# Mutational analysis of a minibinder against a Phycisphaerae peptide chain release factor-like protein

Target sequence: MPYRFLTDAALLAQCRVDHYRGSGPGGQKRNKTSNAVRIVHVASGVLVTATECRSTELNTLHAIRRLRVKMAADLREPIALETFAPPDWFLTIRAGNRIAVSHRHDLYGAAGGLALDLLKATAGSPSAVAANLGVTTTAVIKLLGEEHAWWTAANQIRAETGKKPLTAK

Starting binder (83 residues): MDELERRATELVYRFFEEKIAELPDDFTINEFAVVAFEVRERVKKQFPPEEQERVQDIFFDVIEKIDDKHSFLEWVRRLKRRR

Predicted starting complex, target first:
Amino acid sequence: MPYRFLTDAALLAQCRVDHYRGSGPGGQKRNKTSNAVRIVHVASGVLVTATECRSTELNTLHAIRRLRVKMAADLREPIALETFAPPDWFLTIRAGNRIAVSHRHDLYGAAGGLALDLLKATAGSPSAVAANLGVTTTAVIKLLGEEHAWWTAANQIRAETGKKPLTAK
Amino acid sequence: MDELERRATELVYRFFEEKIAELPDDFTINEFAVVAFEVRERVKKQFPPEEQERVQDIFFDVIEKIDDKHSFLEWVRRLKRRR
């Protein structure tokens, strides 16, 4: 997945950005809707919207983070477990047996994507994901729980392999 | 305001002023976002890695404050007139 390591500017260059106008009665809600930004990563078709800020400019800056989160949820990279080792970039965010990445970190989306790729490769086993990354199962569950889209994708992977949904710890 | 916040804020303004000269007067949102991301990264590089998340927060706080006072378009136009 080459998109995970593009700069934000380079990723944006692969996207189409539209202003979305959802006009309606009501002052503050109408203002937020008129500032909506829709961003589409053209090659993958993944899209998100951002509506929380007063300006389309600010919403555009926030939409890239949301796009990376959505792309990590929707797009899978196959992993050959037999040869898997944690990549060097992951080692920069591994702190002991935990994952030290906030939603603001440049590698946040890559971390979520890698966890979901491993979850698929391990047939829905969070403990196997943790073992492959050198972290605790709790750290994996916590990461997947940071984003609703990741939690949903994780449970979809588990359902495909006949496993029950994850429970938050 | 502590010293980290003061220095990061100063750098955000300075690097925006330098970089905004590259924008055309009728810039698109994409062109703005590219400049904003480049400024953010340039500011972050002036600080140790352990401070960079806080510096990123400060970057967005500054941009939000500018947006509260003016539109970004008018702020950019004002800076370009200073040239």

The site on this release factor-like protein centers on a helix bearing T56, E57, L58, T60, L61, H62 and I64, preceded by loop residue S55. Around it lie helical residues D8, A9, L12 and A13, strand residues C15, V17 and H19, and a loop carrying S102, R104, H105 and D106. The binder approaches mainly through helices 2 and 3. All structures and binding effects described here are computed, not measured.

## A33Q/R40F

Following A33Q/R40F, the binder is predicted to bind far less tightly than the starting design, which is retained. In binder helix 2, A33 originally grazes target L12, T60 and L61, while R40 forms a salt bridge with target D8. The variant yields no reliable model of the complex. Crowding at position 33 and loss of the charge pair are both plausible causes.

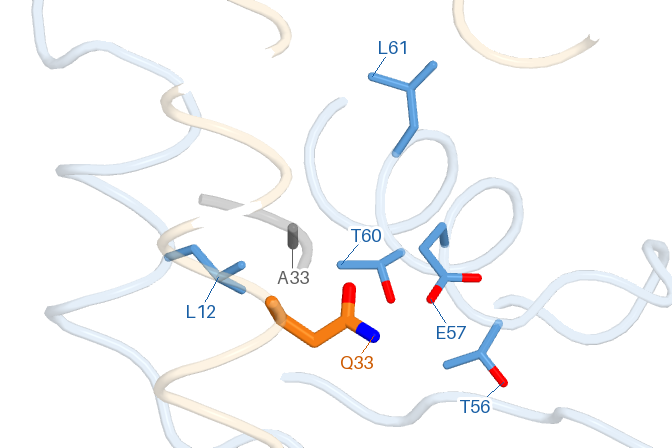
A33Q near target L12, T56, E57, T60 and L61, with the old side chain in gray, the new one in orange and target residues in blue. Only one of the repeated predictions is pictured each time, with dashes for its possible hydrogen bonds; some don't hold up in repeat predictions, and the text doesn't count them.

## K44L/F72Q

The K44L/F72Q variant is predicted to lose much of its affinity and is discarded. Binder K44, in helix 2, pairs with target D106, and F72, in helix 4, rests against target E57. Leucine cannot form a salt bridge, and glutamine lacks the ring's broad nonpolar face. The variant cannot be placed on the target with confidence, and the two effects cannot be separated.

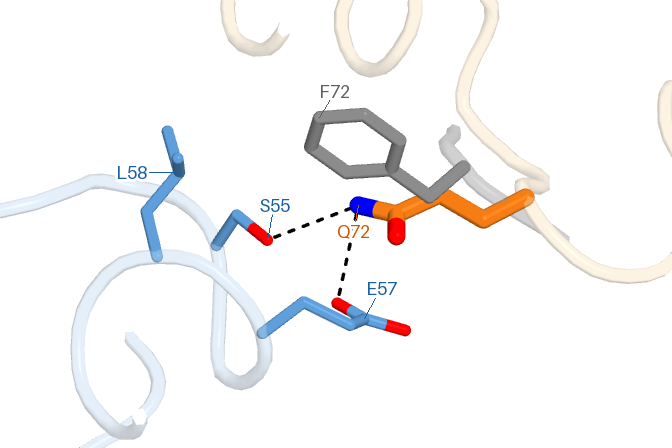
F72Q near target S55, E57 and L58.

## F32Y/F37D/F72M

F32Y/F37D/F72M is predicted to be strongly affinity-reducing and is not kept. Binder F32 lies against target E57 and L61, F72 against E57, and F37 among D8, A9, L61 and I64. No dependable binding mode emerges. F37D is a likely contributor, since it would put a negative charge in a largely nonpolar patch beside target D8, but it is not tested alone.

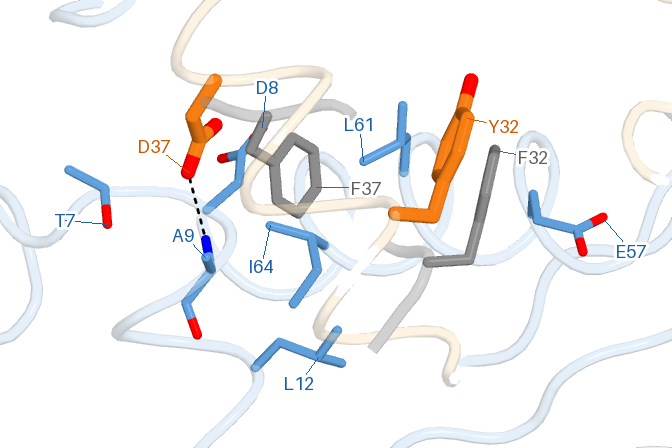
F37D and F32Y near target D8, A9, L12, E57, L61 and I64.

## P49E

With P49E, the binder is expected to bind about as tightly as the starting design, which remains the best design so far. Neither proline nor glutamate at this helix 3 position makes a persistent target contact, which probably explains the tolerance.

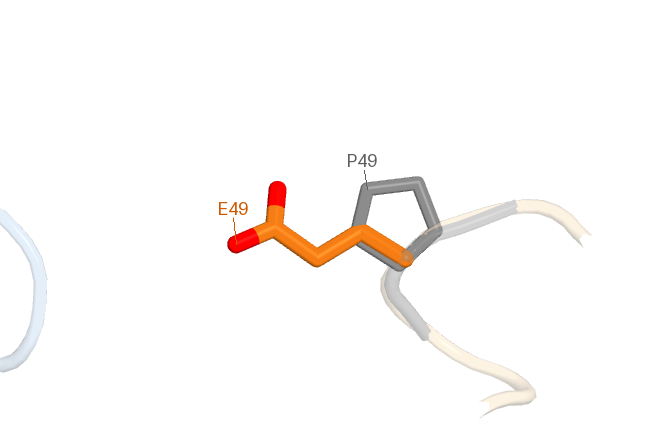
P49E, with no target residue close enough to be drawn.

## F37L

The F37L variant is predicted to lose affinity and is set aside. Leucine at this helix 2 position keeps the contacts with target D8, A9 and L61 and adds L12, but no longer reaches I64. Binder I29 and A33 gain contact with target T56 and T60, respectively, while F32 loses target L61. Hydrophobicity alone appears insufficient: the larger, flat ring probably fills the patch better.

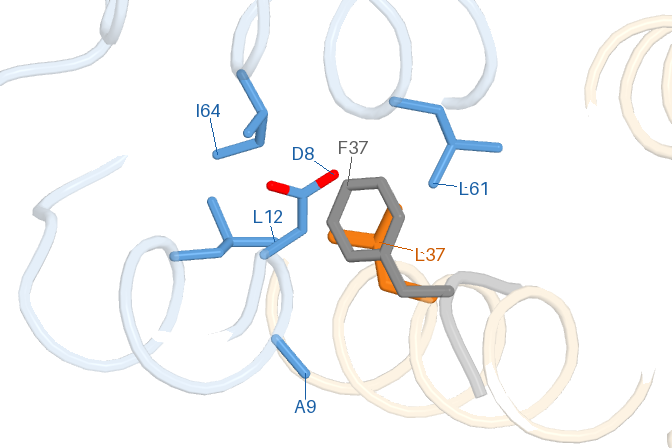
F37L near target D8, A9, L12, L61 and I64.

## A33M

A33M is predicted to be strongly affinity-reducing and is discarded. Where alanine only brushes the target, methionine presses against L12, E57, T60 and L61. Its neighbors are disturbed: binder F32 and A36 lose target L61, and I29 shifts from target T60 to T56. The longer side chain probably props helix 2 away from the surface, an explanation that also fits the A33Q-containing variant.

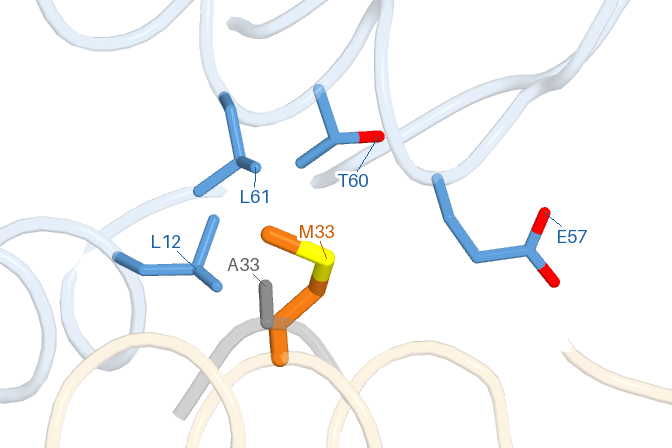
A33M near target L12, E57, T60 and L61.

## Q56K/F60I/E64K

Following Q56K/F60I/E64K, all in binder helix 3, the modelled binding is weaker, and the starting design stands. K56 preserves the hydrogen bond to the target R104 backbone and adds a salt bridge with D106. K64, like the glutamate, contacts target L58. However, I60 only skims target L61 and H62, which phenylalanine covers. That loss may outweigh the new charge pair, although no mutation is isolated.

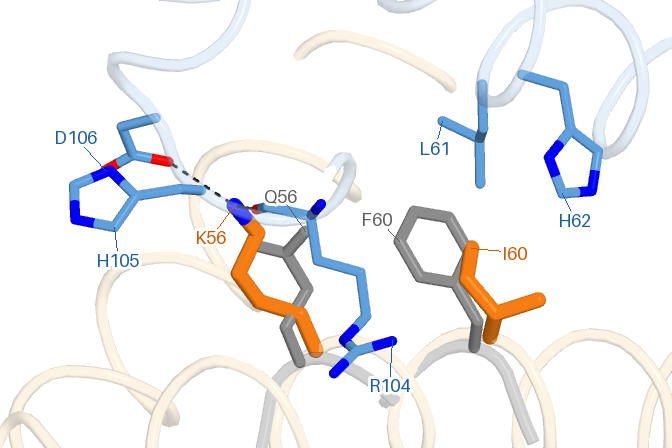
Q56K and F60I near target L61, H62, R104, H105 and D106.

## Q46H/F60W/K69S

The Q46H/F60W/K69S variant is predicted to gain affinity and becomes the best design so far. Binder positions 46 and 69 have no lasting target contact before or after. W60 keeps the phenylalanine's contacts with target L61 and H62 and extends to R104. Binder D61 and E64 gain salt bridges with target R104, and Q56 gains a hydrogen bond to D106, although binder F32 and D57 lose some packing. The larger ring is a plausible source of the gain, but the other mutations may contribute.

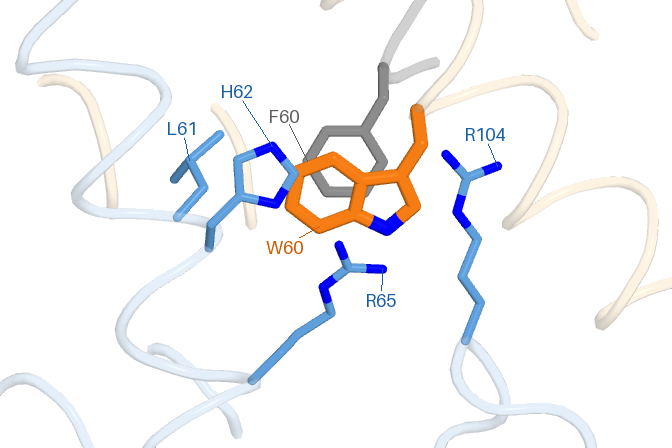
F60W near target L61, H62, R65 and R104.

## D67Q

D67Q is predicted to be affinity-reducing and is not carried forward. In binder helix 3, D67 hydrogen-bonds to target S55 and contacts L58. Glutamine retains both interactions and also reaches target R54 and the S55 backbone. However, the binder D68 backbone loses its hydrogen bond to target R54, and F37 loses target A9. The contacts do not clearly explain the decline, though the short, charged aspartate may fit this loop better.

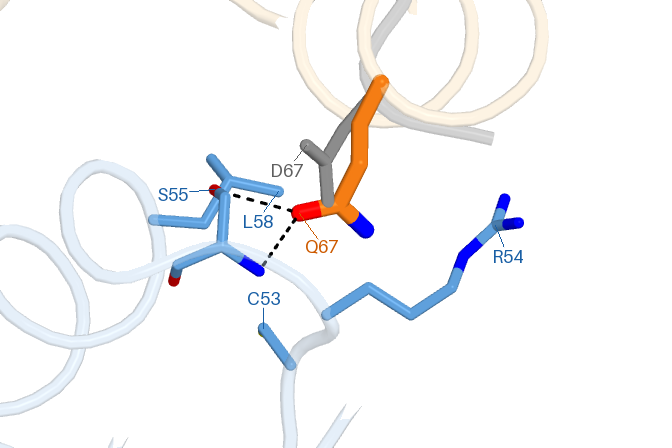
D67Q near target C53, R54, S55 and L58.

## A33F/K44R/D67A

Following A33F/K44R/D67A, the binder is predicted to bind far less tightly than the best design so far, and the mutations are dropped. No trustworthy complex is obtained. Arginine could in principle keep the salt bridge from binder position 44 to target D106, but A67 cannot hydrogen-bond to target S55 through its side chain. Given the result for A33M, a bulky ring facing target L12, T60 and L61 is a likely liability.

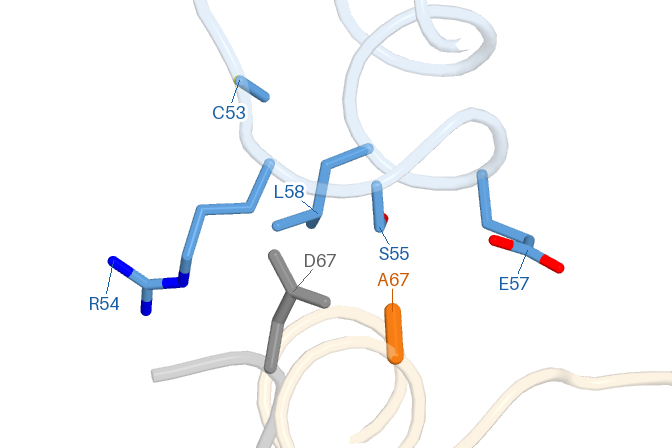
D67A near target C53, R54, S55, E57 and L58.

## I29S

The I29S variant is expected to gain affinity and becomes the best design so far. In binder helix 2, I29 lies against target H19, T56 and T60. Serine stays against T56, contacts E57 and hydrogen-bonds to T60. Binder F27, N30 and F72 also gain contact with target E57, V17 and S55, respectively. A small hydroxyl-bearing residue appears to suit these polar surroundings and may let the binder settle closer.

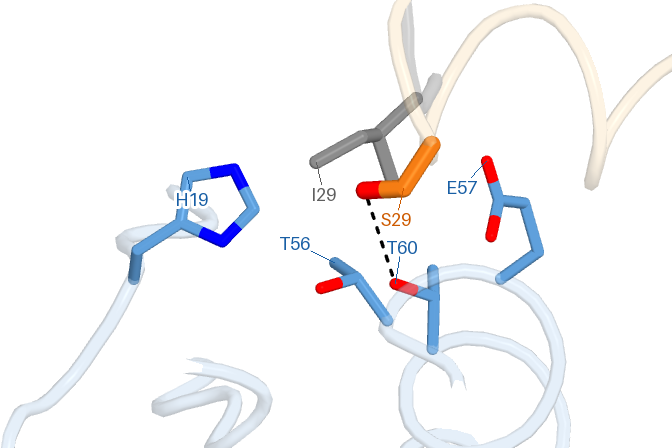
I29S near target H19, T56, E57 and T60.

## N30Q

N30Q is predicted to be roughly affinity-neutral and is not adopted. In binder helix 2, asparagine contacts target V17, and the longer glutamine also reaches L12. Binder A33 and E64 gain contact with target L61 and L58, respectively, but the added packing brings no clear predicted benefit.

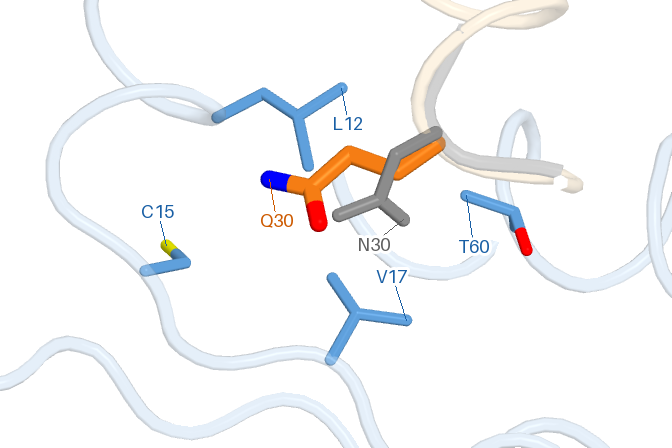
N30Q near target L12, C15, V17 and T60.

## N30Q/V34I

Following N30Q/V34I, the binder is predicted to bind more tightly, and both mutations enter the best design so far. V34, in binder helix 2, scarcely reaches target L12, whereas isoleucine sits against both L12 and A13. Binder Q30 contacts target L12 and V17 and now hydrogen-bonds to the backbone of L12 and C15. Binder A33 gains target T60 and L61, and F37 gains L12, while F27, A36 and Q56 lose contacts.

Because N30Q alone is neutral in the predictions, V34I makes the difference, possibly in cooperation with Q30. Its extra carbon probably fills a nonpolar gap and may help position the glutamine.

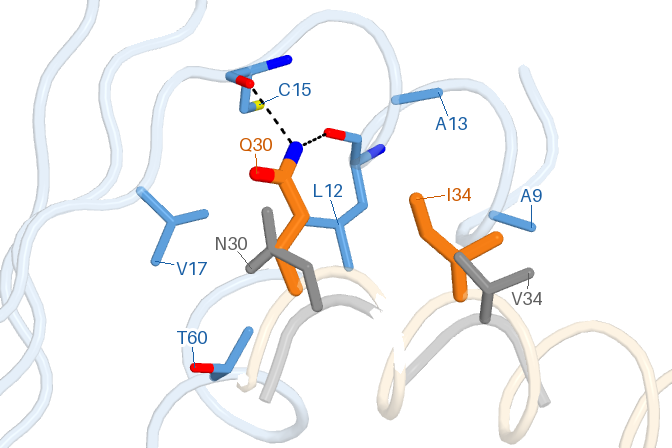
N30Q and V34I near target A9, L12, A13, C15, V17 and T60.

## F32T/K44L/E64Q

The F32T/K44L/E64Q variant is predicted to lose affinity and is set aside. Binder T32 retains only a trace of the ring's contact with target E57, and L44 forfeits the salt bridge with D106. Position 64 is marginal in both designs, grazing target H62 before and L58 after. Binder S29 also exchanges its hydrogen bonds to target H19 and T60 for one to E57. The changes at positions 32 and 44 are plausible causes, but their shares are unknown.

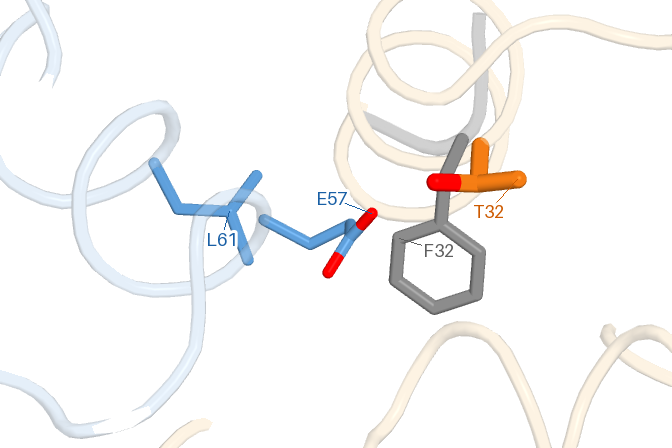
F32T near target E57 and L61.

## K44R/P49E/Q56E

K44R/P49E/Q56E is predicted to be about affinity-neutral, leaving the best design so far unchanged. Binder R44 maintains the salt bridge with target D106, and E49 just reaches target H105. Binder E56 lies against target R104 but loses the glutamine's hydrogen bond to its backbone, as expected when a donor amide becomes a carboxylate. That bond appears dispensable in this combination.

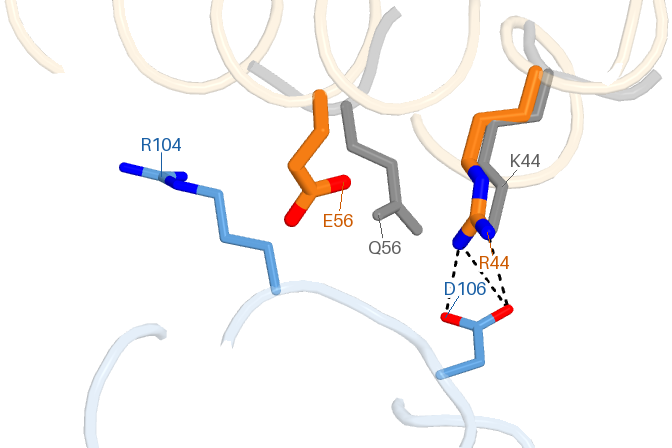
Q56E and K44R near target R104 and D106.

## K44R/Q52H/S71G

With K44R/Q52H/S71G, the binder is expected to bind about as tightly as the best design so far, which is retained. Binder R44 again pairs with target D106, suggesting that either basic residue serves. Binder positions 52, in helix 3, and 71, in a loop, make no sustained target contact in either design.

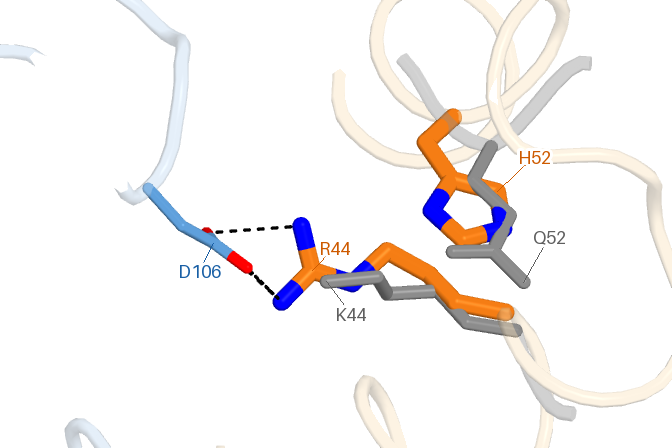
K44R and Q52H, with target D106.

## R6K/F16L/D67A

The R6K/F16L/D67A variant is predicted to lose affinity and is not kept. Binder positions 6 and 16, in helix 1, stay outside the interface. A67 still contacts target L58 but loses the hydrogen bond to S55. Binder F72 and D57 lose packing against target L58 and R104, respectively, while W60 gains it against R104. The result fits a preference for aspartate at position 67, although an effect of helix 1 on the binder's fold cannot be excluded.

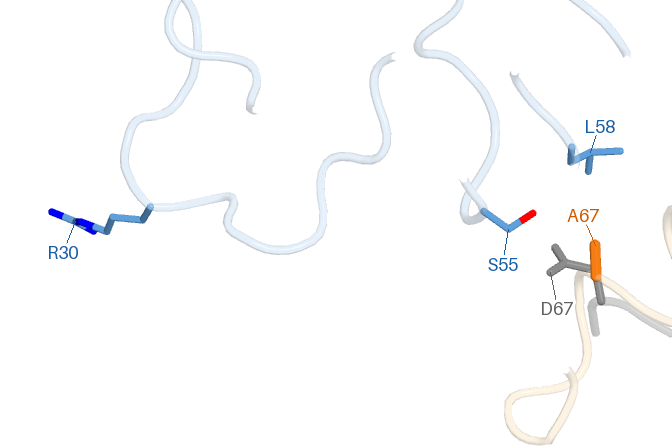
D67A near target R30, S55 and L58.

## The final design and what the target favors

The best design overall carries I29S/N30Q/V34I/Q46H/F60W/K69S. It is predicted to bind far more tightly than the starting design, and its interface is modelled with confidence.

Final sequence: MDELERRATELVYRFFEEKIAELPDDFTSQEFAIVAFEVRERVKKHFPPEEQERVQDIFWDVIEKIDDSHSFLEWVRRLKRRR

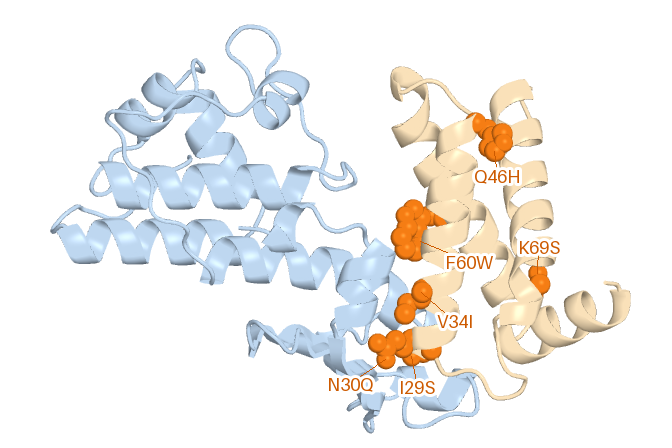
The whole final complex, with the target in pale blue, the binder in pale orange and side chains that differ from the start as orange spheres.

The predictions favor a closely fitted nonpolar core. Binder F37 spans target D8, A9, L12, L61 and I64, I34 covers L12 and A13, and a large aromatic residue at position 60 covers L61 and H62. Between them, binder position 33 should remain small, facing target T60 and L61. Binder F32 and F72 lie against target E57 and are best retained, though neither is tested alone.

Around this core, the predictions favor polar side chains of the appropriate length. Binder S29 hydrogen-bonds to target H19 and T60, Q30 reaches the target L12 and C15 backbone when accompanied by I34, and D67 engages target S55. Lysine or arginine at binder position 44 pairs with target D106, while binder R40 and D57 form salt bridges with target D8 and R104, respectively.

The models disfavor bulk at position 33, smaller or charged replacements for F37, and replacement of D67. Variants that shrink the ring at position 60 or remove the positive charge at 40 or 44 also fare worse, always alongside other mutations. Additional contacts do not by themselves raise predicted affinity, particularly when they come at the expense of neighboring ones.